# Mutational analysis of a minibinder against phosphoribosyl-AMP cyclohydrolase

The starting design was a 64-residue minibinder that lay with two helices against phosphoribosyl-AMP cyclohydrolase from Sphingomonadaceae. All structures and outcomes described here were computed, and none was tested experimentally.

Target sequence, possibly one domain of the protein: MTHSRDMGLTLDPKFDSAGLLTAVVTDRVSGDVLMVAHMNAEALAETQATGEAHFWSRSREKLWKKGETSGNVLRVAELRIDCDQDAVWVIVDAAGPACHTGERTCFFRRIEGGKLVPAE

Starting binder sequence: GGGEEEEEKEKQLRRLIEQLIRIIQKHIARLKKGKASKEQIRRYIYAFILEIQIALNQIKRLLQ

Predicted structure:
């Protein structure tokens, strides 16, 4: 039974013009934001079906599983969707570094004074 | 409703139906590969159902 995207209980994502949702990935234990990426309907379905985070690469126009090569998969503990269903919150247990750089999170730099500085 | 609004909905509906066809074709191809375990096949079917449900909800919203 659905009334609207904002209040209903139907998964009815509001994709952007490229068919994408924003996906915000956080660590279940620490709560830290690990990365931000995009999902199309296929990526969201694969993530649900496998319990491992899958995303859509805009530049490569391709589905990709986080950590498929490295083994640093993001095991999904919970999926949430925001009120108007245009963003997905992916709560994960990370098997290793969440960033392709080898960093624990992709947010390893701060913006200060028009420059980037290490977050730690 | 003007004729341009109906034409826009018709184009969107055609696009969504083409999307459904692509989803079905993709999953048929996935199942035809023949190297998947029983567990993987179950997961492939589940992913198919989930993707189809999303596509159907898009169509339902267009027709509201």
């Amino acid at each position: 039974m659905t009334h609207s995207r904002d209040m209903g209980l139907t998964l009815d994502p509001k994709f952007d013009s490229a068919g994408l949702l924003t996906a915000v990935v956080t660590d279940r234990v620490s709560g830290d934001v690990l990365m931000v990426a995009h999902m199309n309907a296929e990526a969201l379905a694969e993530t649900q079906a496998t319990g491992e985070a899958h995303f859509w690469s805009r530049s490569r126009e391709k589905l990709w599983k986080k950590g498929e090569t490295s083994g640093n998969v993001l095991r999904v503990a919970e999926l949430r969707i925001d009120c108007d269903q245009d963003a997905v919150w992916v709560i994960v247990d990370a098997a290793g570094p969440a960033c392709h750089t080898g960093e624990r999170t992709c947010f390893f730099r701060r913006i200060e004074g028009g420059k980037l500085v290490p977050a730690e | 409703g003007g004729g341009e609004e109906e034409e826009e909905k018709e184009k969107q509906l055609r696009r969504l139906i083409e999307q459904l066809i692509r989803i079905i074709q993709k999953h048929i191809a996935r199942l035809k590969k023949g190297k998947a375990s029983k567990e993987q096949i179950r997961r492939y079917i589940y992913a198919f159902i989930l993707e189809i449900q999303i596509a159907l909800n898009q169509i339902k919203r267009l027709l509201q």

Binder helix 2 supplied most of the packing. Along a helix of the target, its Tyr46 rested on Ala49, its Leu50 covered Ala45, Gln48 and Ala49, and its Glu51 lay against Ala41 and the like-charged Glu42. Binder Ile54 reached target Leu11, Pro13, Phe15 and Ala41. Binder Asn57 touched target Thr10 and Asp12 and hydrogen-bonded to the Leu11 backbone, while binder Gln58 met target Phe15. Binder Arg61 paired with target Asp12, close to the positive charge of target Arg5. From helix 1, Lys26 and Arg30 formed salt bridges with target Glu42 and Glu46, respectively.

Each mutant was compared with its parent sequence, the best design at that point. All mutations were in the binder.

## The helix 2 face and neighbouring salt bridges

The mutant carrying Glu5Thr and Glu51Phe was predicted to bind worse than the parent sequence and was not kept. Binder Glu5 had made no stable contact, whereas Glu51 had lain against target Ala41 and Glu42. Phenylalanine would remove a close approach of negative charges, but the mutant could not be placed reliably on the target. The contacts did not explain the loss, and neither mutation could be singled out.

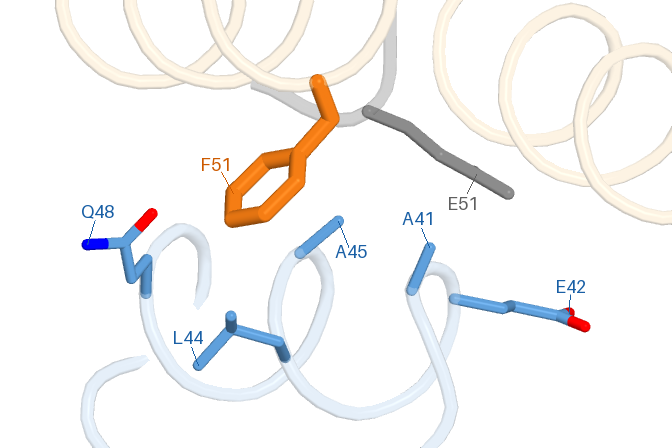
Glu51Phe is shown near target Ala41, Glu42 and Ala45, with the old side chain in gray, the new one in orange and target residues in blue. In every panel, a dashed line is a polar contact in that particular model; the text follows the consensus of the predictions, so the two can differ.

Combining Lys26Asn, Ala47Glu, Leu50Trp and Gln58Tyr was predicted to be severely damaging. No dependable binding position emerged. The mutant gave up the charge that had paired with target Glu42 and introduced an acid where binder Ala47 had grazed target Ala45, Glu46 and Ala49. It also put larger rings at positions facing the target helix and Phe15. Charge repulsion and crowding were both plausible causes.

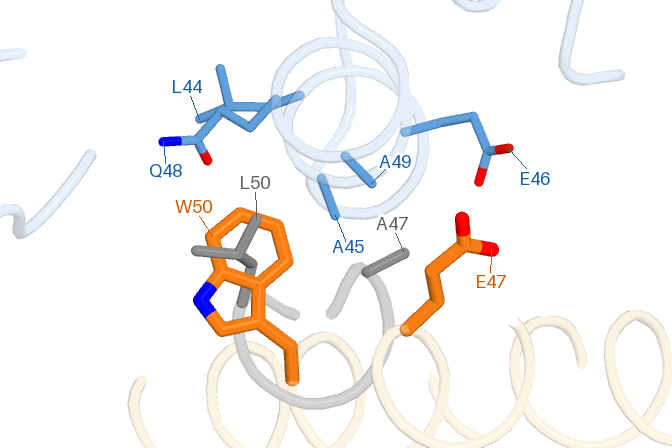
Leu50Trp and Ala47Glu are shown beside target Ala45, Glu46, Gln48 and Ala49.

Tyr46Met with Gln58Trp came out behind in the prediction. The original side chains had rested on target Ala49 and Phe15, toward opposite ends of the helix 2 face, and the mutant's placement was too uncertain to assign new contacts. Tryptophan may have been too bulky beside Phe15, although its effect could not be separated from the loss of the tyrosine.

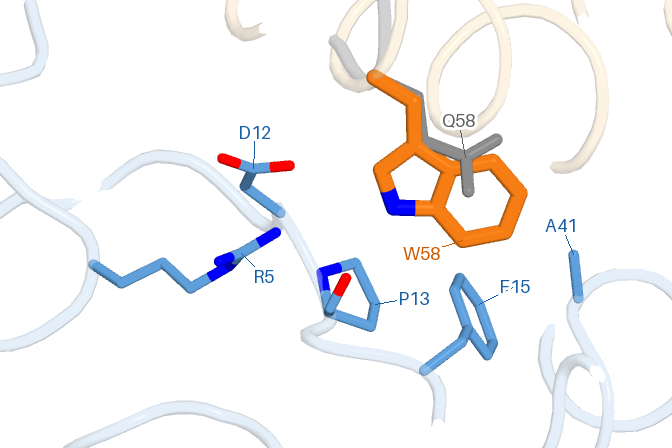
Gln58Trp is overlaid on the parent's pose near target Asp12, Pro13 and Phe15.

Leu50Asp alone was predicted to bind far worse. Leucine had covered target Ala45, Gln48 and Ala49, and the aspartate mutant had no well-defined position on the target. Aspartate is short and costly to remove from water, and this patch offered no positive partner for it. The result suggested that binder position 50 needed a nonpolar side chain.

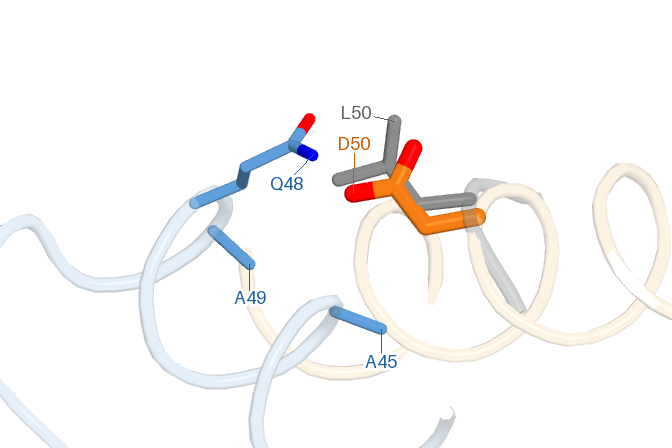
Leu50Asp is overlaid on the parent's pose with target Ala45, Gln48 and Ala49.

The pair Lys26Glu and Arg30Lys was predicted to be damaging, so the starting design remained the parent sequence. The original residues had formed salt bridges with target Glu42 and Glu46, but the mutant gave no trustworthy complex. Lysine preserved the charge at position 30, which made the charge reversal at position 26 the likelier cause, though this was not isolated.

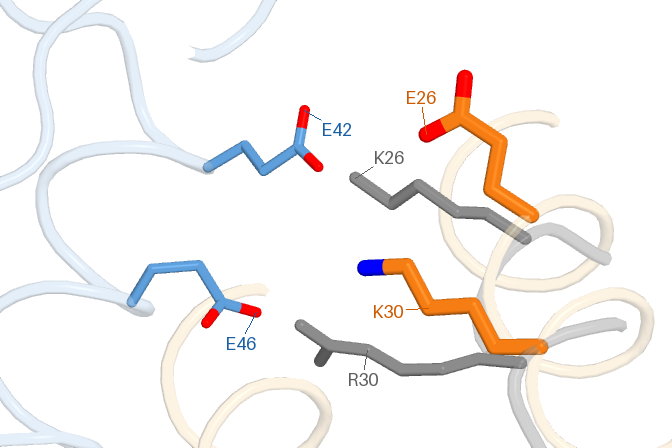
Arg30Lys and Lys26Glu are shown with target Glu42 and Glu46.

A mutant with Lys33Ser, Tyr46Glu, Leu50Met and Glu51Phe was predicted to bind better and became the parent sequence. The binder shifted on the target. Its Met50 kept contact with target Ala45 and Gln48, left Ala49, and reached Leu11 and Leu44. Its Phe51 lay on target Ala41 and Ala45, replacing the acid that had sat beside Glu42. Binder position 46 lost its contact with target Ala49, and position 33 had no lasting contact before or after. In helix 1, Arg15 gained a hydrogen bond to the target Ser17 backbone and contact with Ala18, Gln19 reached target Asn40, and Lys26 stopped packing against target Glu42.

A flexible methionine reaching the leucines and an aromatic ring covering the alanines offered a reasonable explanation, but no mutation could be credited alone. Glu51Phe had also appeared in a mutant that fell behind, so the accompanying changes evidently mattered.

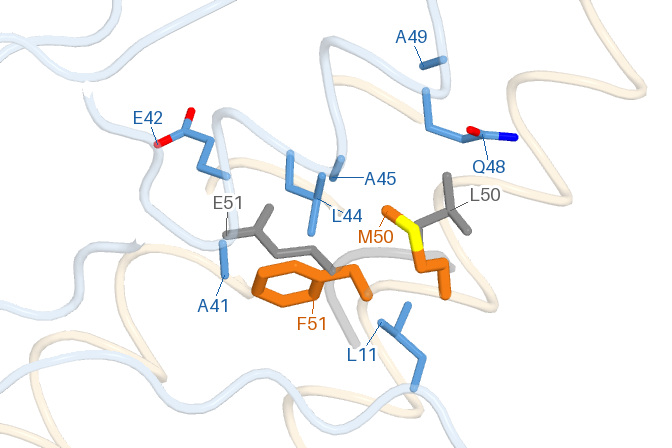
Leu50Met and Glu51Phe are shown among target Leu11, Ala41, Leu44, Ala45 and Gln48.

Arg43Pro together with Met50Arg came out far behind in the prediction. Binder Arg43 had hydrogen-bonded to the target Gln48 backbone, and Met50 had sat among target Leu11, Leu44, Ala45 and Gln48. The new contacts could not be determined. Proline may have disturbed helix 2, and a charge at position 50 probably suited the largely nonpolar patch poorly, as Leu50Asp had suggested.

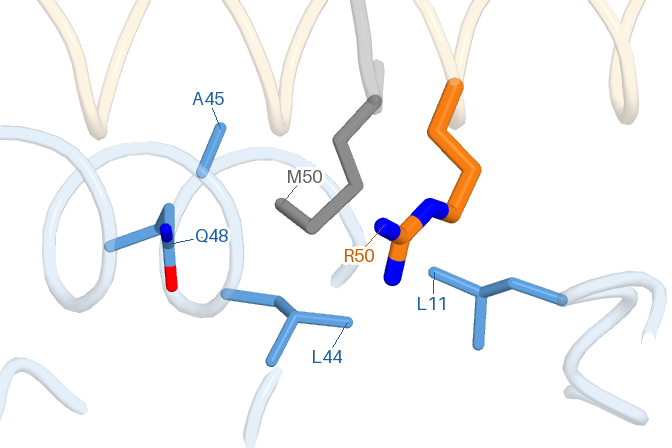
Met50Arg is overlaid on the parent's pose beside target Leu11, Leu44, Ala45 and Gln48.

## Helix 1 and the polar rim

The combination of Arg15Met, Arg22Trp, Tyr44Phe and Asn57Trp was predicted to bind much worse. In the parent sequence, Arg15 had bonded to the target Ser17 backbone, Arg22 had formed a salt bridge with target Glu42, and Tyr44 and Asn57 had touched target Ala49 and Asp12, respectively. The mutant found no convincing arrangement on the target. Replacing polar groups with hydrophobic ones probably sacrificed interactions that extra bulk could not restore.

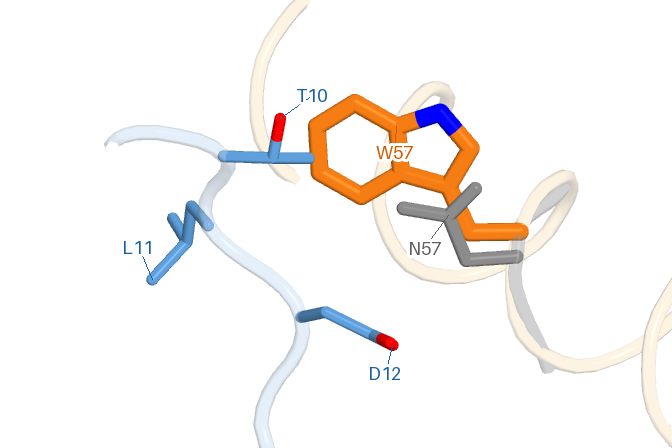
Asn57Trp is shown next to target Thr10, Leu11 and Asp12.

Glu8Asn with Arg22Tyr was predicted to be damaging. Binder position 8 lost only a glancing contact with target Ser17. Tyr22 still lay against target Glu42 but could not reproduce the arginine's salt bridge. Binder Arg15 also lost its packing with target Ala18, and Gln19 lost its contact with target Asn40 and its hydrogen bond to the Ala41 backbone. These changes suggested that charge at position 22 mattered beyond packing alone.

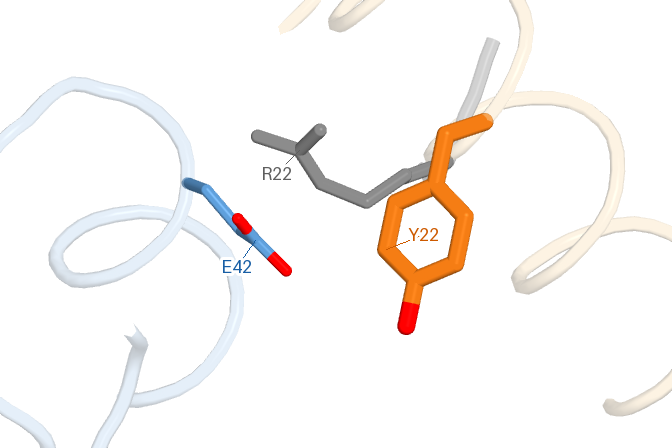
Arg22Tyr is shown beside target Glu42.

The single mutation His27Phe was predicted to be advantageous and was carried forward. Neither side chain made a persistent contact with the target, and the gain at the interface was a distant hydrogen bond from binder Arg15 to the target Ala18 backbone. Direct contacts therefore did not explain the result. Phenylalanine may have improved packing within the binder.

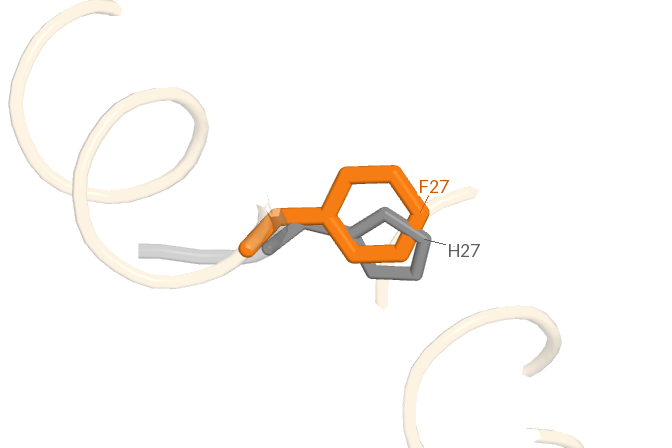
His27Phe is shown with no target residue close enough to be drawn.

With Gln19Phe, the binder was predicted to bind far worse. The glutamine had lain against target Asn40 and Glu42 and hydrogen-bonded to the backbone of Ala41 and Glu42. No reliable complex was obtained for the mutant. A phenyl ring cannot make those bonds, and it may also have been too large for this polar site at the start of the target helix.

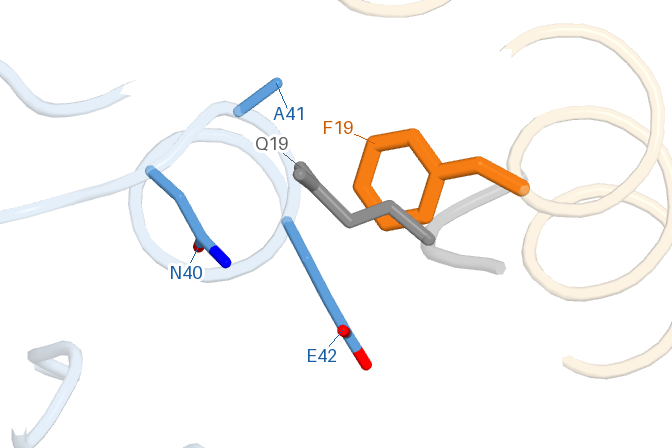
Gln19Phe is shown with target Asn40, Ala41 and Glu42.

The mutant bearing Gln19Ile, Arg22Glu, Ile23Val and Arg30Pro fell far behind in the prediction. Its position on the target was unresolved. It lacked the glutamine that had bonded to the target backbone and the arginines that had paired with target Glu42 and Glu46. It also shortened binder Ile23, which had touched target Glu42, Ala45 and Glu46. An acid facing Glu42 and a proline within helix 1 were likely liabilities, but the individual effects were not separable.

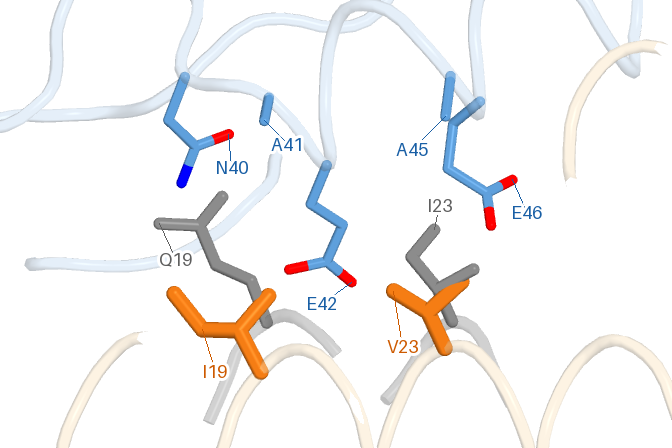
Gln19Ile and Ile23Val are shown near target Asn40, Ala41, Glu42, Ala45 and Glu46.

Lys26Asn plus Gln58Glu was predicted to bind worse. Binder Lys26 had formed a salt bridge with target Glu42 and rested against Glu46, whereas Asn26 offered only a hydrogen bond to the latter. On helix 2, the packing of Gln58 against target Phe15 gave way to marginal contact with Pro13 and Phe15. Either weakened interaction could have contributed, and both mutations made the binder more negative against an acidic site.

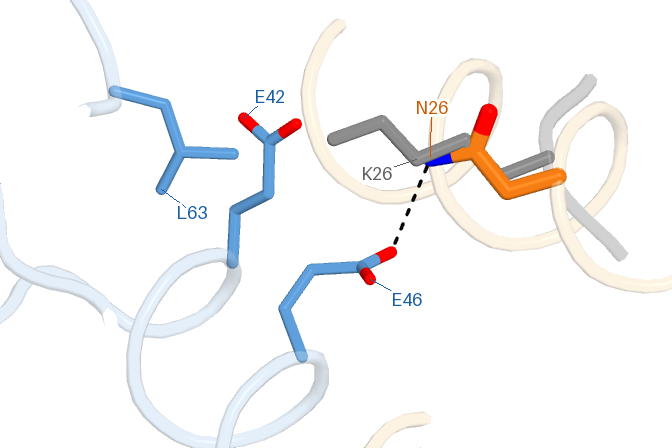
Lys26Asn is shown with target Glu42, Glu46 and Leu63.

## Contacts along the target helix

Ile23Val with Ile24Ser came out ahead in the prediction, and both entered the parent sequence. Binder Val23 kept the contact with target Glu42 but no longer reached Ala45 or Glu46, while position 24 had no stable target contact in either form. Binder Phe27 now settled on target Ala45 and Ala49, possibly because the smaller valine left room. The improvement came despite the loss of hydrogen bonds from binder Arg15 and Gln19 to the backbone of target Ala18 and Glu42, respectively, and of the contact between Gln19 and target Asn40.

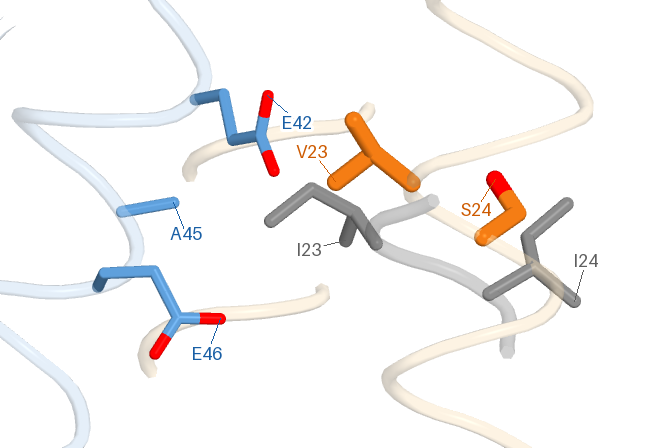
Ile23Val and Ile24Ser are shown with target Glu42, Ala45 and Glu46.

Gln12Lys combined with Arg30Ala was predicted to be strongly damaging. Binder position 12 only brushed target Ser17 before and after, but Ala30 lost the salt bridge to target Glu46, and binder Phe27 lost contact with target Ala45. Renewed contacts from binder Arg15 to target Ser17 and Ala18, and from binder Gln19 to target Asn40, did not compensate. Loss of the Arg30 salt bridge was the most probable cause.

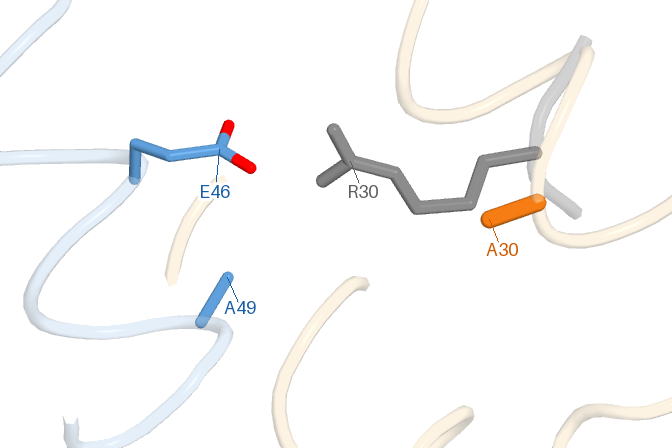
Arg30Ala is shown beside target Glu46 and Ala49.

The mutant with Leu13Ala and Ala55Thr was predicted to bind better and was retained. Binder position 13 formed no lasting target contact with either side chain. Thr55 lightly touched target Ala41, where the alanine had made no stable contact, and neighbouring binder Ile54 gained contact with Ala41 while leaving target Phe15. A small adjustment of helix 2 may have helped, but these contacts gave no firm explanation.

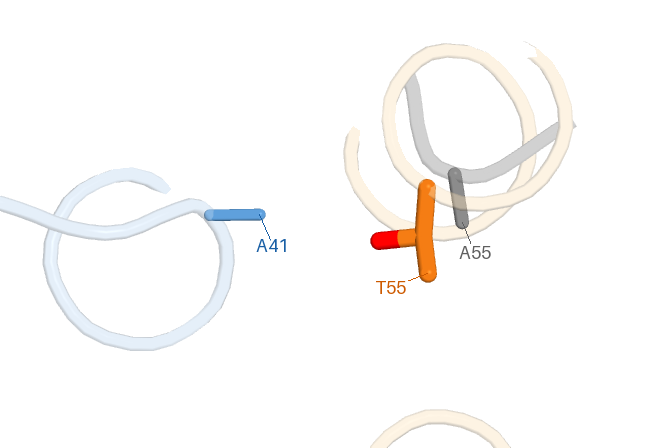
Ala55Thr is shown next to target Ala41.

## The resulting interface

This last mutant was the best design overall, and it was predicted to bind far better than the starting design, with a confidently modelled interface. It carried Leu13Ala, Ile23Val, Ile24Ser, His27Phe, Lys33Ser, Tyr46Glu, Leu50Met, Glu51Phe and Ala55Thr.

Final binder sequence: GGGEEEEEKEKQARRLIEQLIRVSQKFIARLKSGKASKEQIRRYIEAFIMFIQITLNQIKRLLQ

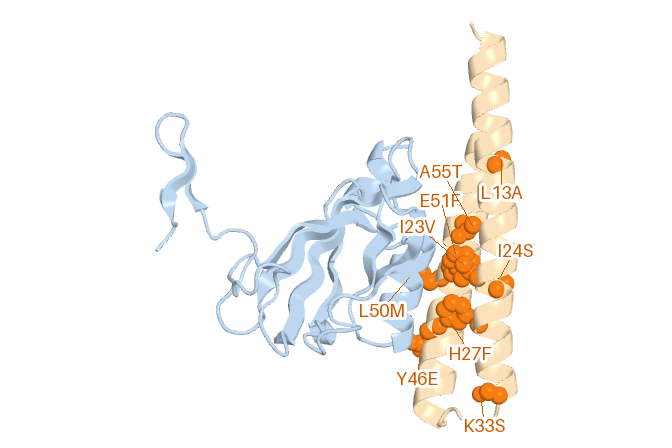
The final complex is shown with the target in pale blue, the binder in pale orange and side chains that differ from the start as orange spheres.

The predictions favored a nonpolar centre on the binder. Met50 lay against target Leu11, Leu44, Ala45 and Gln48, the rings of Phe51 and Phe27 together covered target Ala41, Ala45 and Ala49, and Ile54 met target Leu11, Pro13 and Ala41. Small side chains at binder positions 23 and 47 fitted alongside them. At one edge, binder Arg43 and Tyr44 engaged target Ala49, and at the other, binder Gln58 and Arg61 met target Phe15 and Asp12.

Beside this centre, the predictions favored positive side chains at binder positions 22, 26 and 30, facing target Glu42 and Glu46, and retention of glutamine at position 19. The clearest changes to avoid, each tested alone, were aspartate at position 50 and phenylalanine at position 19. Combined mutants also argued, less directly, against arginine at position 50, proline in either helix, bulky or acidic replacements for Gln58, and removing or reversing the positive charges that faced the target's glutamates.